The target, a fungal dienelactone hydrolase domain-containing protein, had this sequence: MSQPGLSSCCASGYLHEGTPTGAVEKIANLNVYVSKPSSGSKAKSVLFISDIFGWDYPNARLLADEYAKAGFYVYVPDILDNDPVDSKYLSTICPKPEEQENPALNEGKPTINLGAWAANHGDDVTRPRVDAIVSALRADPEIKKLGAVGFCYGARYAILIGSGNNSAIDAIVANHPSMLAIPGDYANVSKPILINNGDKDNFLSLSEVDKVKAELEKNKNLVSKIVIYPGASHGFTVRGDITNEHEKATRDAAATETIAWFNQHLA

The starting design was a 73-residue minibinder: MSKLKLVLARYAYENEDGQKIYVGLVEVNGYFVQIYFGKEDGTWKVLDSALELSDEIEEEIVKILNSDPRLNQ

The predicted pose of the binder on its target:
Amino acid sequence: MSQPGLSSCCASGYLHEGTPTGAVEKIANLNVYVSKPSSGSKAKSVLFISDIFGWDYPNARLLADEYAKAGFYVYVPDILDNDPVDSKYLSTICPKPEEQENPALNEGKPTINLGAWAANHGDDVTRPRVDAIVSALRADPEIKKLGAVGFCYGARYAILIGSGNNSAIDAIVANHPSMLAIPGDYANVSKPILINNGDKDNFLSLSEVDKVKAELEKNKNLVSKIVIYPGASHGFTVRGDITNEHEKATRDAAATETIAWFNQHLA
Amino acid sequence: MSKLKLVLARYAYENEDGQKIYVGLVEVNGYFVQIYFGKEDGTWKVLDSALELSDEIEEEIVKILNSDPRLNQ
Repeated sequence: MSQPGLSSCCASGYLHEGTPTGAVEKIANLNVYVSKPSSGSKAKSVLFISDIFGWDYPNARLLADEYAKAGFYVYVPDILDNDPVDSKYLSTICPKPEEQENPALNEGKPTINLGAWAANHGDDVTRPRVDAIVSALRADPEIKKLGAVGFCYGARYAILIGSGNNSAIDAIVANHPSMLAIPGDYANVSKPILINNGDKDNFLSLSEVDKVKAELEKNKNLVSKIVIYPGASHGFTVRGDITNEHEKATRDAAATETIAWFNQHLA
Repeated sequence: MSKLKLVLARYAYENEDGQKIYVGLVEVNGYFVQIYFGKEDGTWKVLDSALELSDEIEEEIVKILNSDPRLNQ
């Protein structure tokens, strides 16, 4: 048993085990964490659009490595211009189900002016960064299929770039998306879409999920799948406490669904 | 006593009746909740919420929406 773990300062957030194995590259004038499959092949590539905790949050990179081990060439760009929300605010932004039901459990959590942060990270600055990286990736002839997986804030951008007649994305995975126009942002989705969502999400109710399902089903040519994870809350796919068996199981299940989706639709 | 405020809001879409619908994030007693809201008969109303809100909390949110200078010119 390691001595440092017993004497460490107070821990916040839930860092998963392992060390990221990818490397940082510059692409489209952005820092990009790149995780390569054992084959080295770019033929099935995945754009990983992070949540507000950013491209260098360790769990995000470990998840990108997991996709790479499944055979995908994974790109995690810095869409926030090195200005992520500090992970010490994770418990404030992503309350556990019991914290949503009992406000007293939130006393002592650090406060954040999320509105001020959001004002600096609107579509006018983030969408061009996402578009630039997509353009650069599609210009690479070794990339035959390009999926997009997004998380919370980044899930909205995955959905938006997978929309319209000329989308450069071949498949979408949206994990616990936030701040979308429902149904409007889903009306023009034109690529296969998987949505992973918990039933205890403070950014999306099950009744809103029903509206999303109805909207996607209006397009008879669209392949879509929505998976609901009982007991899971916002952020469960990346930021869950994996020492909790249920949180580990739901994180693992969502990763499995994502890999299966990309295996099917980037083939 | 409650620490309720509208943290951010974004125009989302216009429905069939010409009602403009907004998506917003409200801070409720130390955590955030996403809502959808719009005007009905000239007054802002909560149309949907990601979490179940008590009548008291929802009434306070409606008051905040109708007094917010960013929303009410």

The binder's four strands lay against a site built largely from target loops, including S178 to I182 and D201 to S205. Hydrophobic M179, I182, F203 and L114 were bordered by charged R156, E208 and K211, while P95 and Q100 formed another patch. Throughout, residues numbered above 73 belong to the target, and the rest to the binder. All structures and binding effects described here were computed, and none was measured. Each trial made swaps in the parent, meaning the best design so far.

Trial 1 made Y13V/V23W/N29S. Y13 had touched I182 and P183 and hydrogen-bonded to the I182 backbone, V23 had touched M179, and N29 had met P103. The modelled interface deteriorated sharply. No reliable pose emerged, so crowding of M179 by tryptophan was only one possible cause.

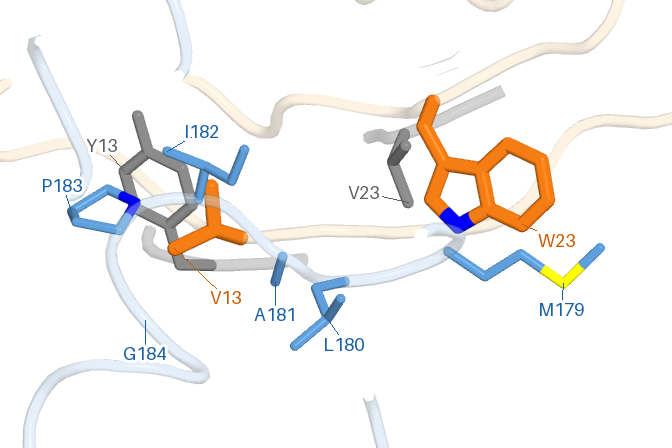
Y13V/V23W beside target M179 to G184, with old side chains gray, new ones orange and target residues blue. In every panel, a dashed line is a polar contact in that particular model; the text follows the consensus of the predictions, so the two can differ.

Trial 2 made A12V/Y36I. A12 had rested on A181, while Y36 had touched I182 and E208 and hydrogen-bonded to the L180 backbone. The pair was predicted to be tolerated, without gain, so the parent stayed. V12 added contact with I182, and I36 kept only E208. The tyrosine's hydrogen bond appeared dispensable, although new contacts may have compensated.

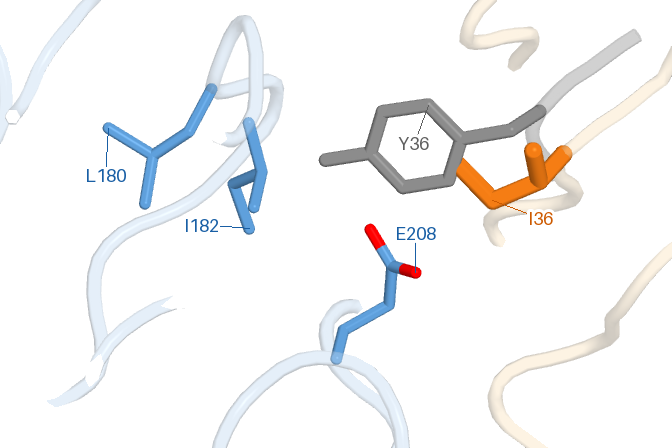
Y36I with target L180, I182 and E208.

Trial 3 combined R10Y/Y13L/D48K. R10 had hydrogen-bonded to the M179 backbone near like-charged R156, and Y13 had lain on I182 and P183. D48 had sat against E208 and formed a salt bridge with K211. The swaps were predicted to be severely damaging. The binder could not be placed with confidence, leaving the cause unresolved.

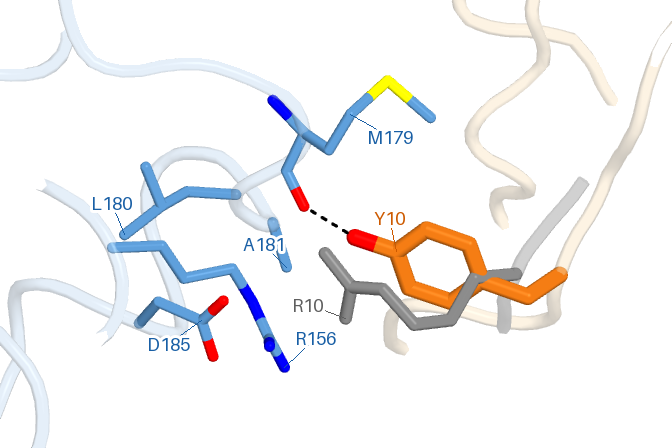
R10Y with target R156, M179 and L180.

In trial 4, A12F/D48Y/A50M replaced the residues facing A181, the E208 and K211 pair, and N202 to L204, respectively. The modelled interaction became much weaker, with no dependable pose. Three larger side chains may have been more than the interface could accommodate.

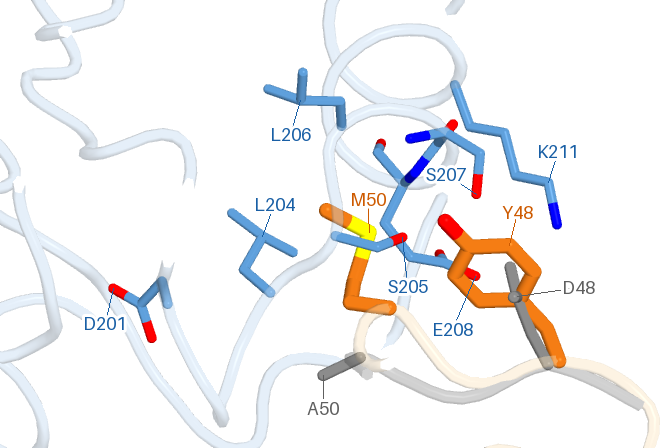
A50M/D48Y laid onto the parent's pose, near target L204, E208 and K211.

Trial 5 made Y31Q/A50Q. Y31 had touched P95 and Q100, hydrogen-bonding to the latter's backbone, and A50 had rested against N202 to L204. The modelled interface deteriorated greatly. Q50 hydrogen-bonded to that loop's backbone, but Q31 lost P95, and the backbone bond between binder Q34 and target N202 disappeared. The new bonds probably could not repay the disturbed packing and backbone pairing.

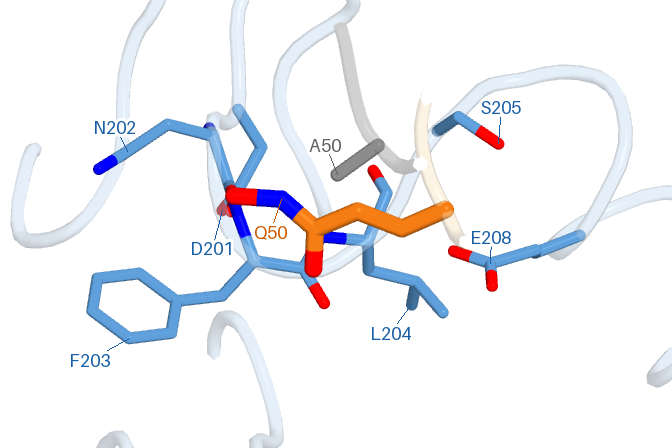
A50Q with target N202, F203, L204 and E208.

Trial 6, L8Y/D48F, changed a leucine touching M179 and the aspartate paired with K211. It was predicted to be highly damaging. Y8 kept M179 and reached A118, whereas F48 only grazed S207, E208 and K211. A nonpolar ring was plausibly a poor partner for that polar patch.

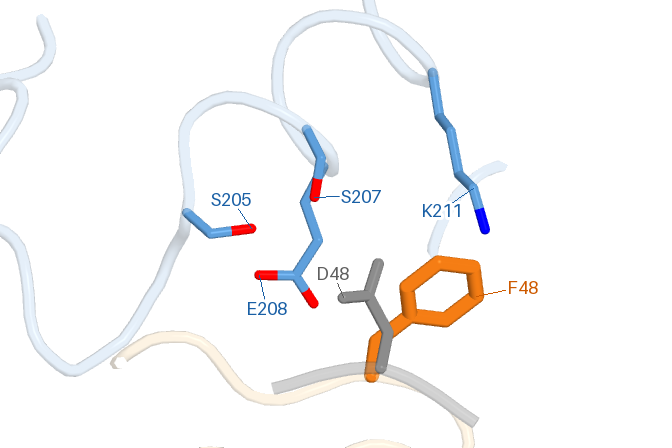
D48F with target S207, E208 and K211.

Trial 7 made V7T/G24W/D48N. V7 had touched L114, G24 had skimmed M179, and D48 had faced E208 and K211. The modelled interaction got weaker. N48 hydrogen-bonded to E208, but T7 lost L114 and W24 found no lasting partner. Lost hydrophobic packing may have outweighed any relief of charge repulsion.

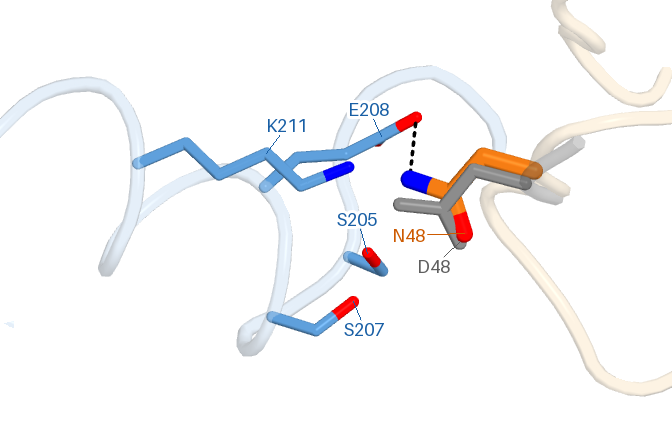
D48N with target S205, E208 and K211.

Trial 8, A12I/Y36L, revisited the alanine on A181 and the tyrosine contacting L180, I182 and E208. The modelled interface deteriorated markedly. I12 still met A181, but L36 scarcely reached the target, and binder Y13 lost its hold on I182. The contrast with trial 2 suggested that side-chain shape mattered here, beyond hydrophobicity alone.

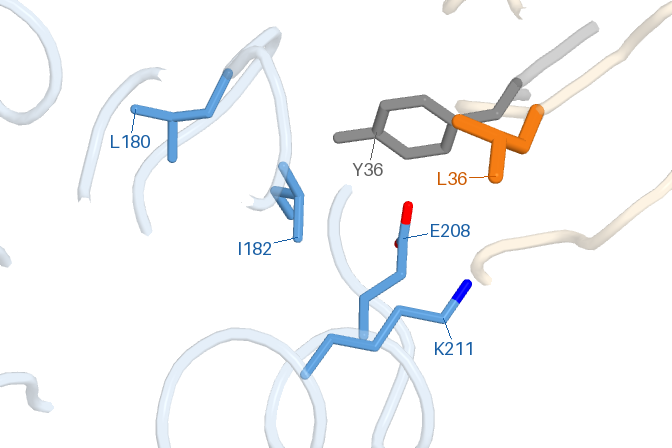
Y36L with target I182, E208 and K211.

Trial 9 made Q34M/D48T. Q34 had lain against M179 and F203 and hydrogen-bonded to both backbones, while D48 had paired with K211. The modelled interaction became far weaker. M34 preserved the packing without those side-chain bonds, and T48 exchanged the salt bridge for a hydrogen bond to E208. Losing the glutamine amide was a likely cost, though it was not tested alone.

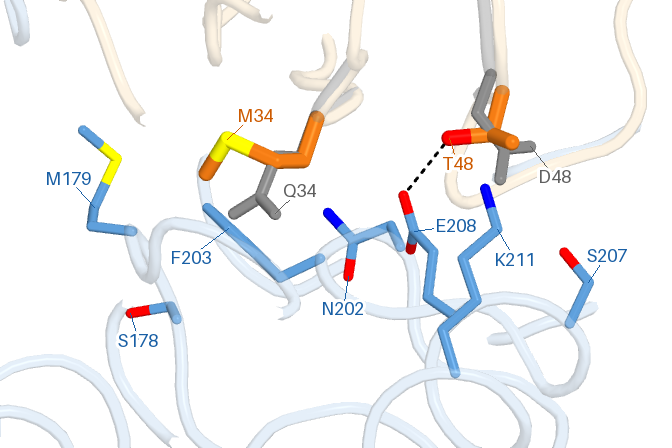
Q34M/D48T with target M179, F203, E208 and K211.

In trial 10, V23Q/L25Q replaced side chains resting on M179 and F203, respectively. The pair was predicted to be very damaging, and no trustworthy pose remained. Burying polar amides against these hydrophobic residues was probably unfavorable.

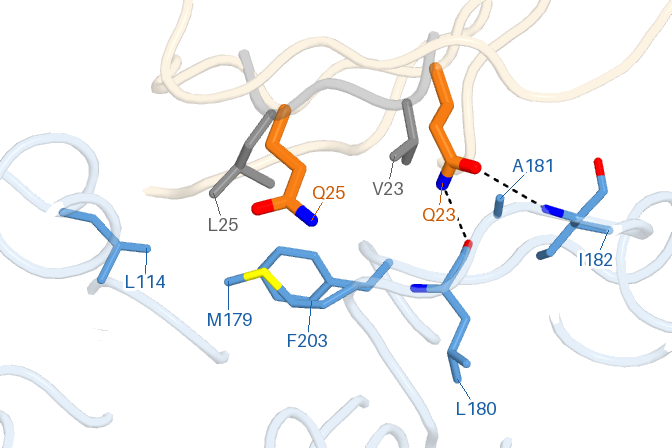
V23Q/L25Q with target L114, M179 and F203.

Trial 11, R10V/Y13K, changed the residues hydrogen-bonded to the backbones of M179 and I182. The modelled interface deteriorated severely. The binder's placement was uncertain, but it may have lost its grip on that loop.

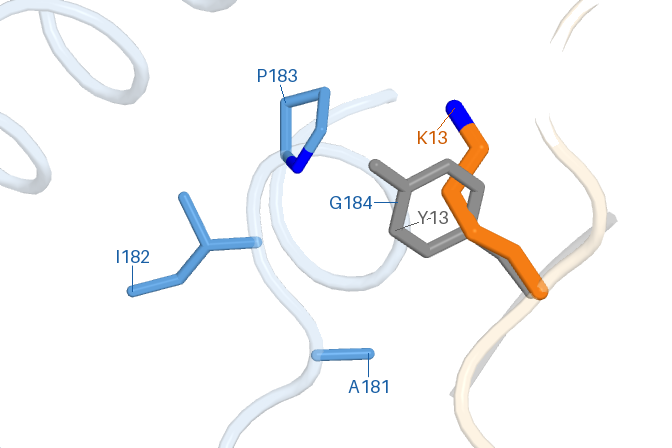
Y13K with target A181 to G184.

Trial 12 made R10Y/G24W, where R10 had bonded to the M179 backbone and G24 had brushed the same residue. The modelled interaction got much weaker. Y10 touched and hydrogen-bonded to M179 and L180, while W24 made no stable target contact. Binder L8 and A12 lost their packing as Y11 gained contacts, suggesting an unfavorable shift of the first strand.

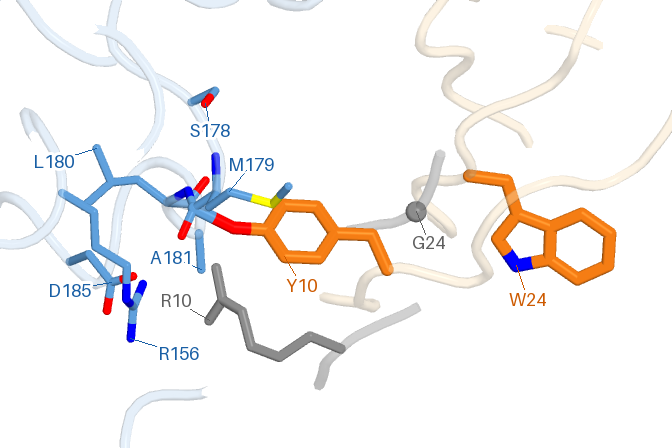
R10Y/G24W with target R156, M179 and L180.

Trial 13, R10I/Y36E, replaced the hydrogen-bond partners of the M179 and L180 backbones. It was predicted to be strongly damaging. I10 lay against M179 without the bond, E36 hardly reached I182, and binder Y13 lost I182. Glutamate may have both removed useful packing and been repelled by E208.

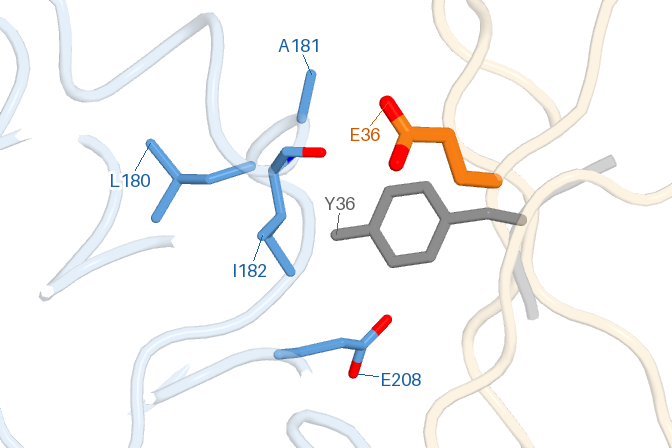
Y36E with target L180, I182 and E208.

Trial 14 combined R10F/Y13F/L25F. R10 and Y13 had bonded to the M179 and I182 backbones, and L25 had touched F203. The modelled interface deteriorated steeply, leaving no credible pose. Phenylalanine could not supply those side-chain bonds and might have crowded F203, but neither explanation could be checked.

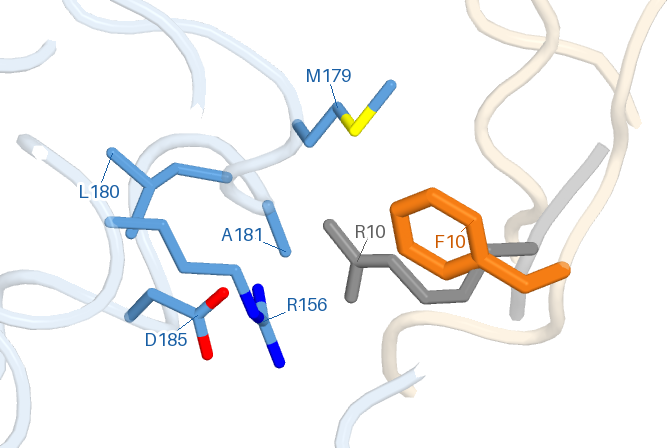
R10F with target R156, M179 and D185.

Trial 15 made V23L/Y31F. V23 had touched M179, and Y31 had met P95 and Q100, with a hydrogen bond to the Q100 backbone. The modelled interface improved, and this design became the parent. L23 reached L180 as well as M179, F31 kept the ring's packing, and the binder's N29 backbone bonded to N106. Better hydrophobic fit may have outweighed the loss of the tyrosine's bond and of Q34's bond to F203.

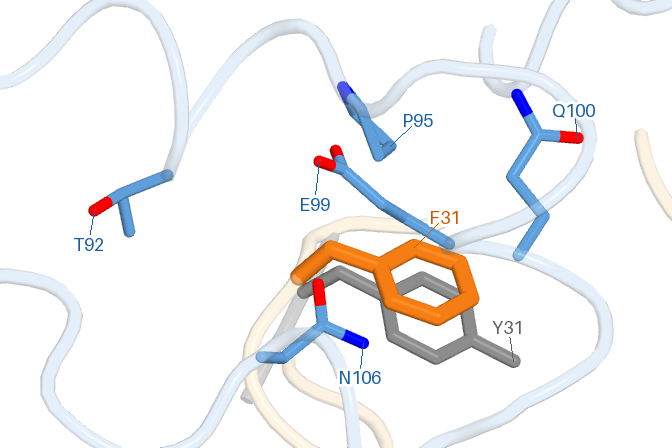
Y31F with target P95, Q100 and N106.

Trial 16, F31L/S49R, changed the ring on P95 and Q100 and a serine at the fringe of S205 and E208. The modelled interaction was essentially unchanged, and the parent was kept. L31 held the same partners and R49 remained peripheral, although binder N29 lost its contacts. Position 31 apparently could manage with a nonaromatic hydrophobic side chain.

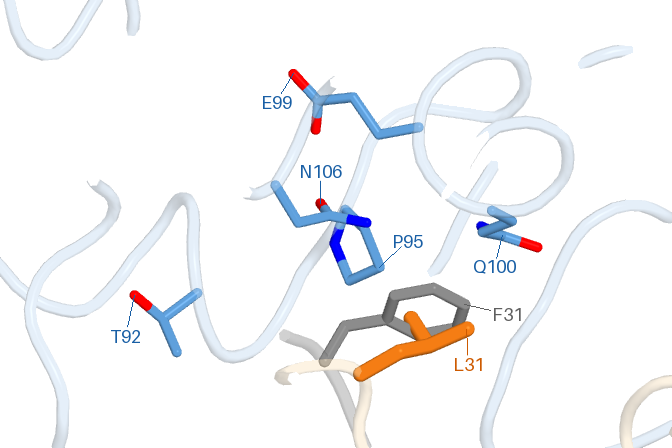
F31L with target P95, Q100 and N106.

Trial 17 made V7F/L51K. V7 had rested on L114, and L51 on Q100 and N202. The swaps were predicted to be damaging. K51 added a hydrogen bond to Q100 and a salt bridge to E101, but F7 met N113 instead of L114, and binder positions 36, 48 and 50 lost some packing. The polar gains seemingly did not offset the poorer fit.

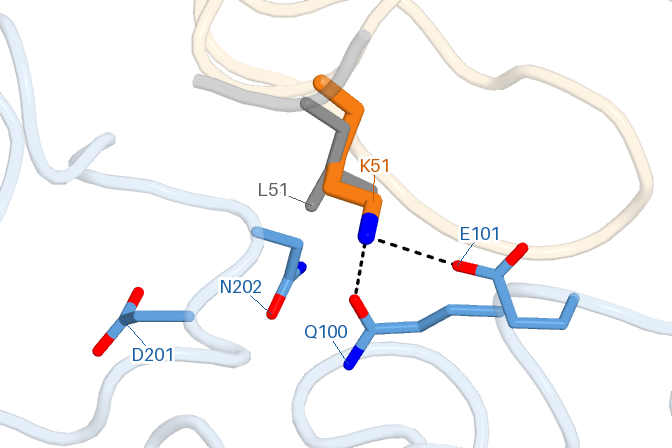
L51K with target Q100, E101 and N202.

Trial 18 combined Y13E/Y36F/D48S. In the parent, Y13 touched I182 and P183, Y36 touched I182 and E208 while bonding to the L180 backbone, and D48 faced E208 and K211. The modelled interaction became much stronger, and all three swaps were kept. E13 met A181 and hydrogen-bonded to the G184 backbone, F36 retained the ring's packing, and S48 hydrogen-bonded to E208. Elsewhere, R10 gained packing against M179, L25 reached L114, and Q34 recovered its bond to F203. Relieving repulsion at E208 plausibly helped, but asparagine and threonine had offered the same relief in poorer designs, so no single swap could take the credit.

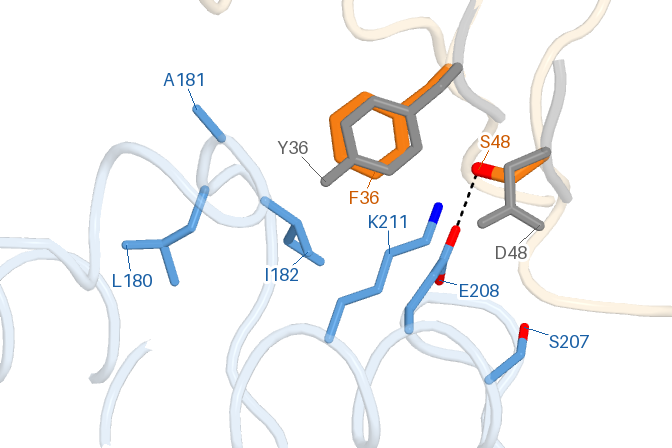
Y36F/D48S with target I182, E208 and K211.

The best design carried Y13E/V23L/Y31F/Y36F/D48S, and its confidently modelled interface was greatly improved over the start. Its sequence was: MSKLKLVLARYAEENEDGQKIYLGLVEVNGFFVQIFFGKEDGTWKVLSSALELSDEIEEEIVKILNSDPRLNQ

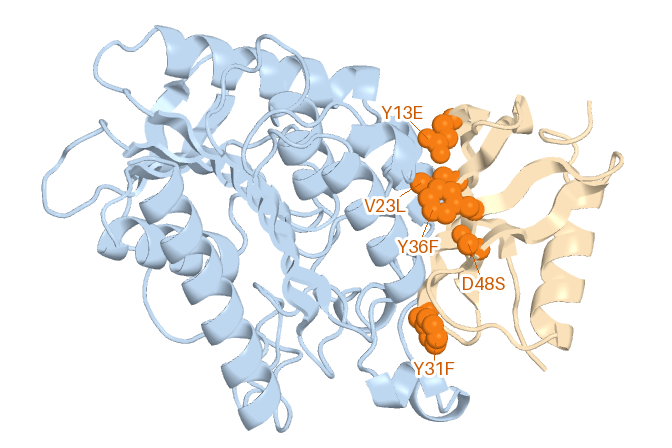
The final complex, with the target pale blue, the binder pale orange and side chains that differ from the start as orange spheres.

The predictions favored hydrophobic binder side chains at 7, 8, 23 and 25 against target L114, M179 and F203. They also favored a nonpolar residue at 31 on P95 and one at 36 shaped to reach I182 or E208, with neither needing a hydroxyl. F32, never varied, covered T92, I93, I112 and L114. R10 and Q34 supplied hydrogen bonds to the target backbone, and the best combination placed glutamate at 13 near G184, a small neutral serine at 48 beside E208, and alanine at 50.

The predictions disfavored designs with polar residues on the hydrophobic patch, bulky ones at 24, 48 or 50, an acid at 36, or replacements for R10 or Q34. Because swaps always came in groups, these preferences remained inferences, but added contacts were seldom predicted to help when existing packing was lost.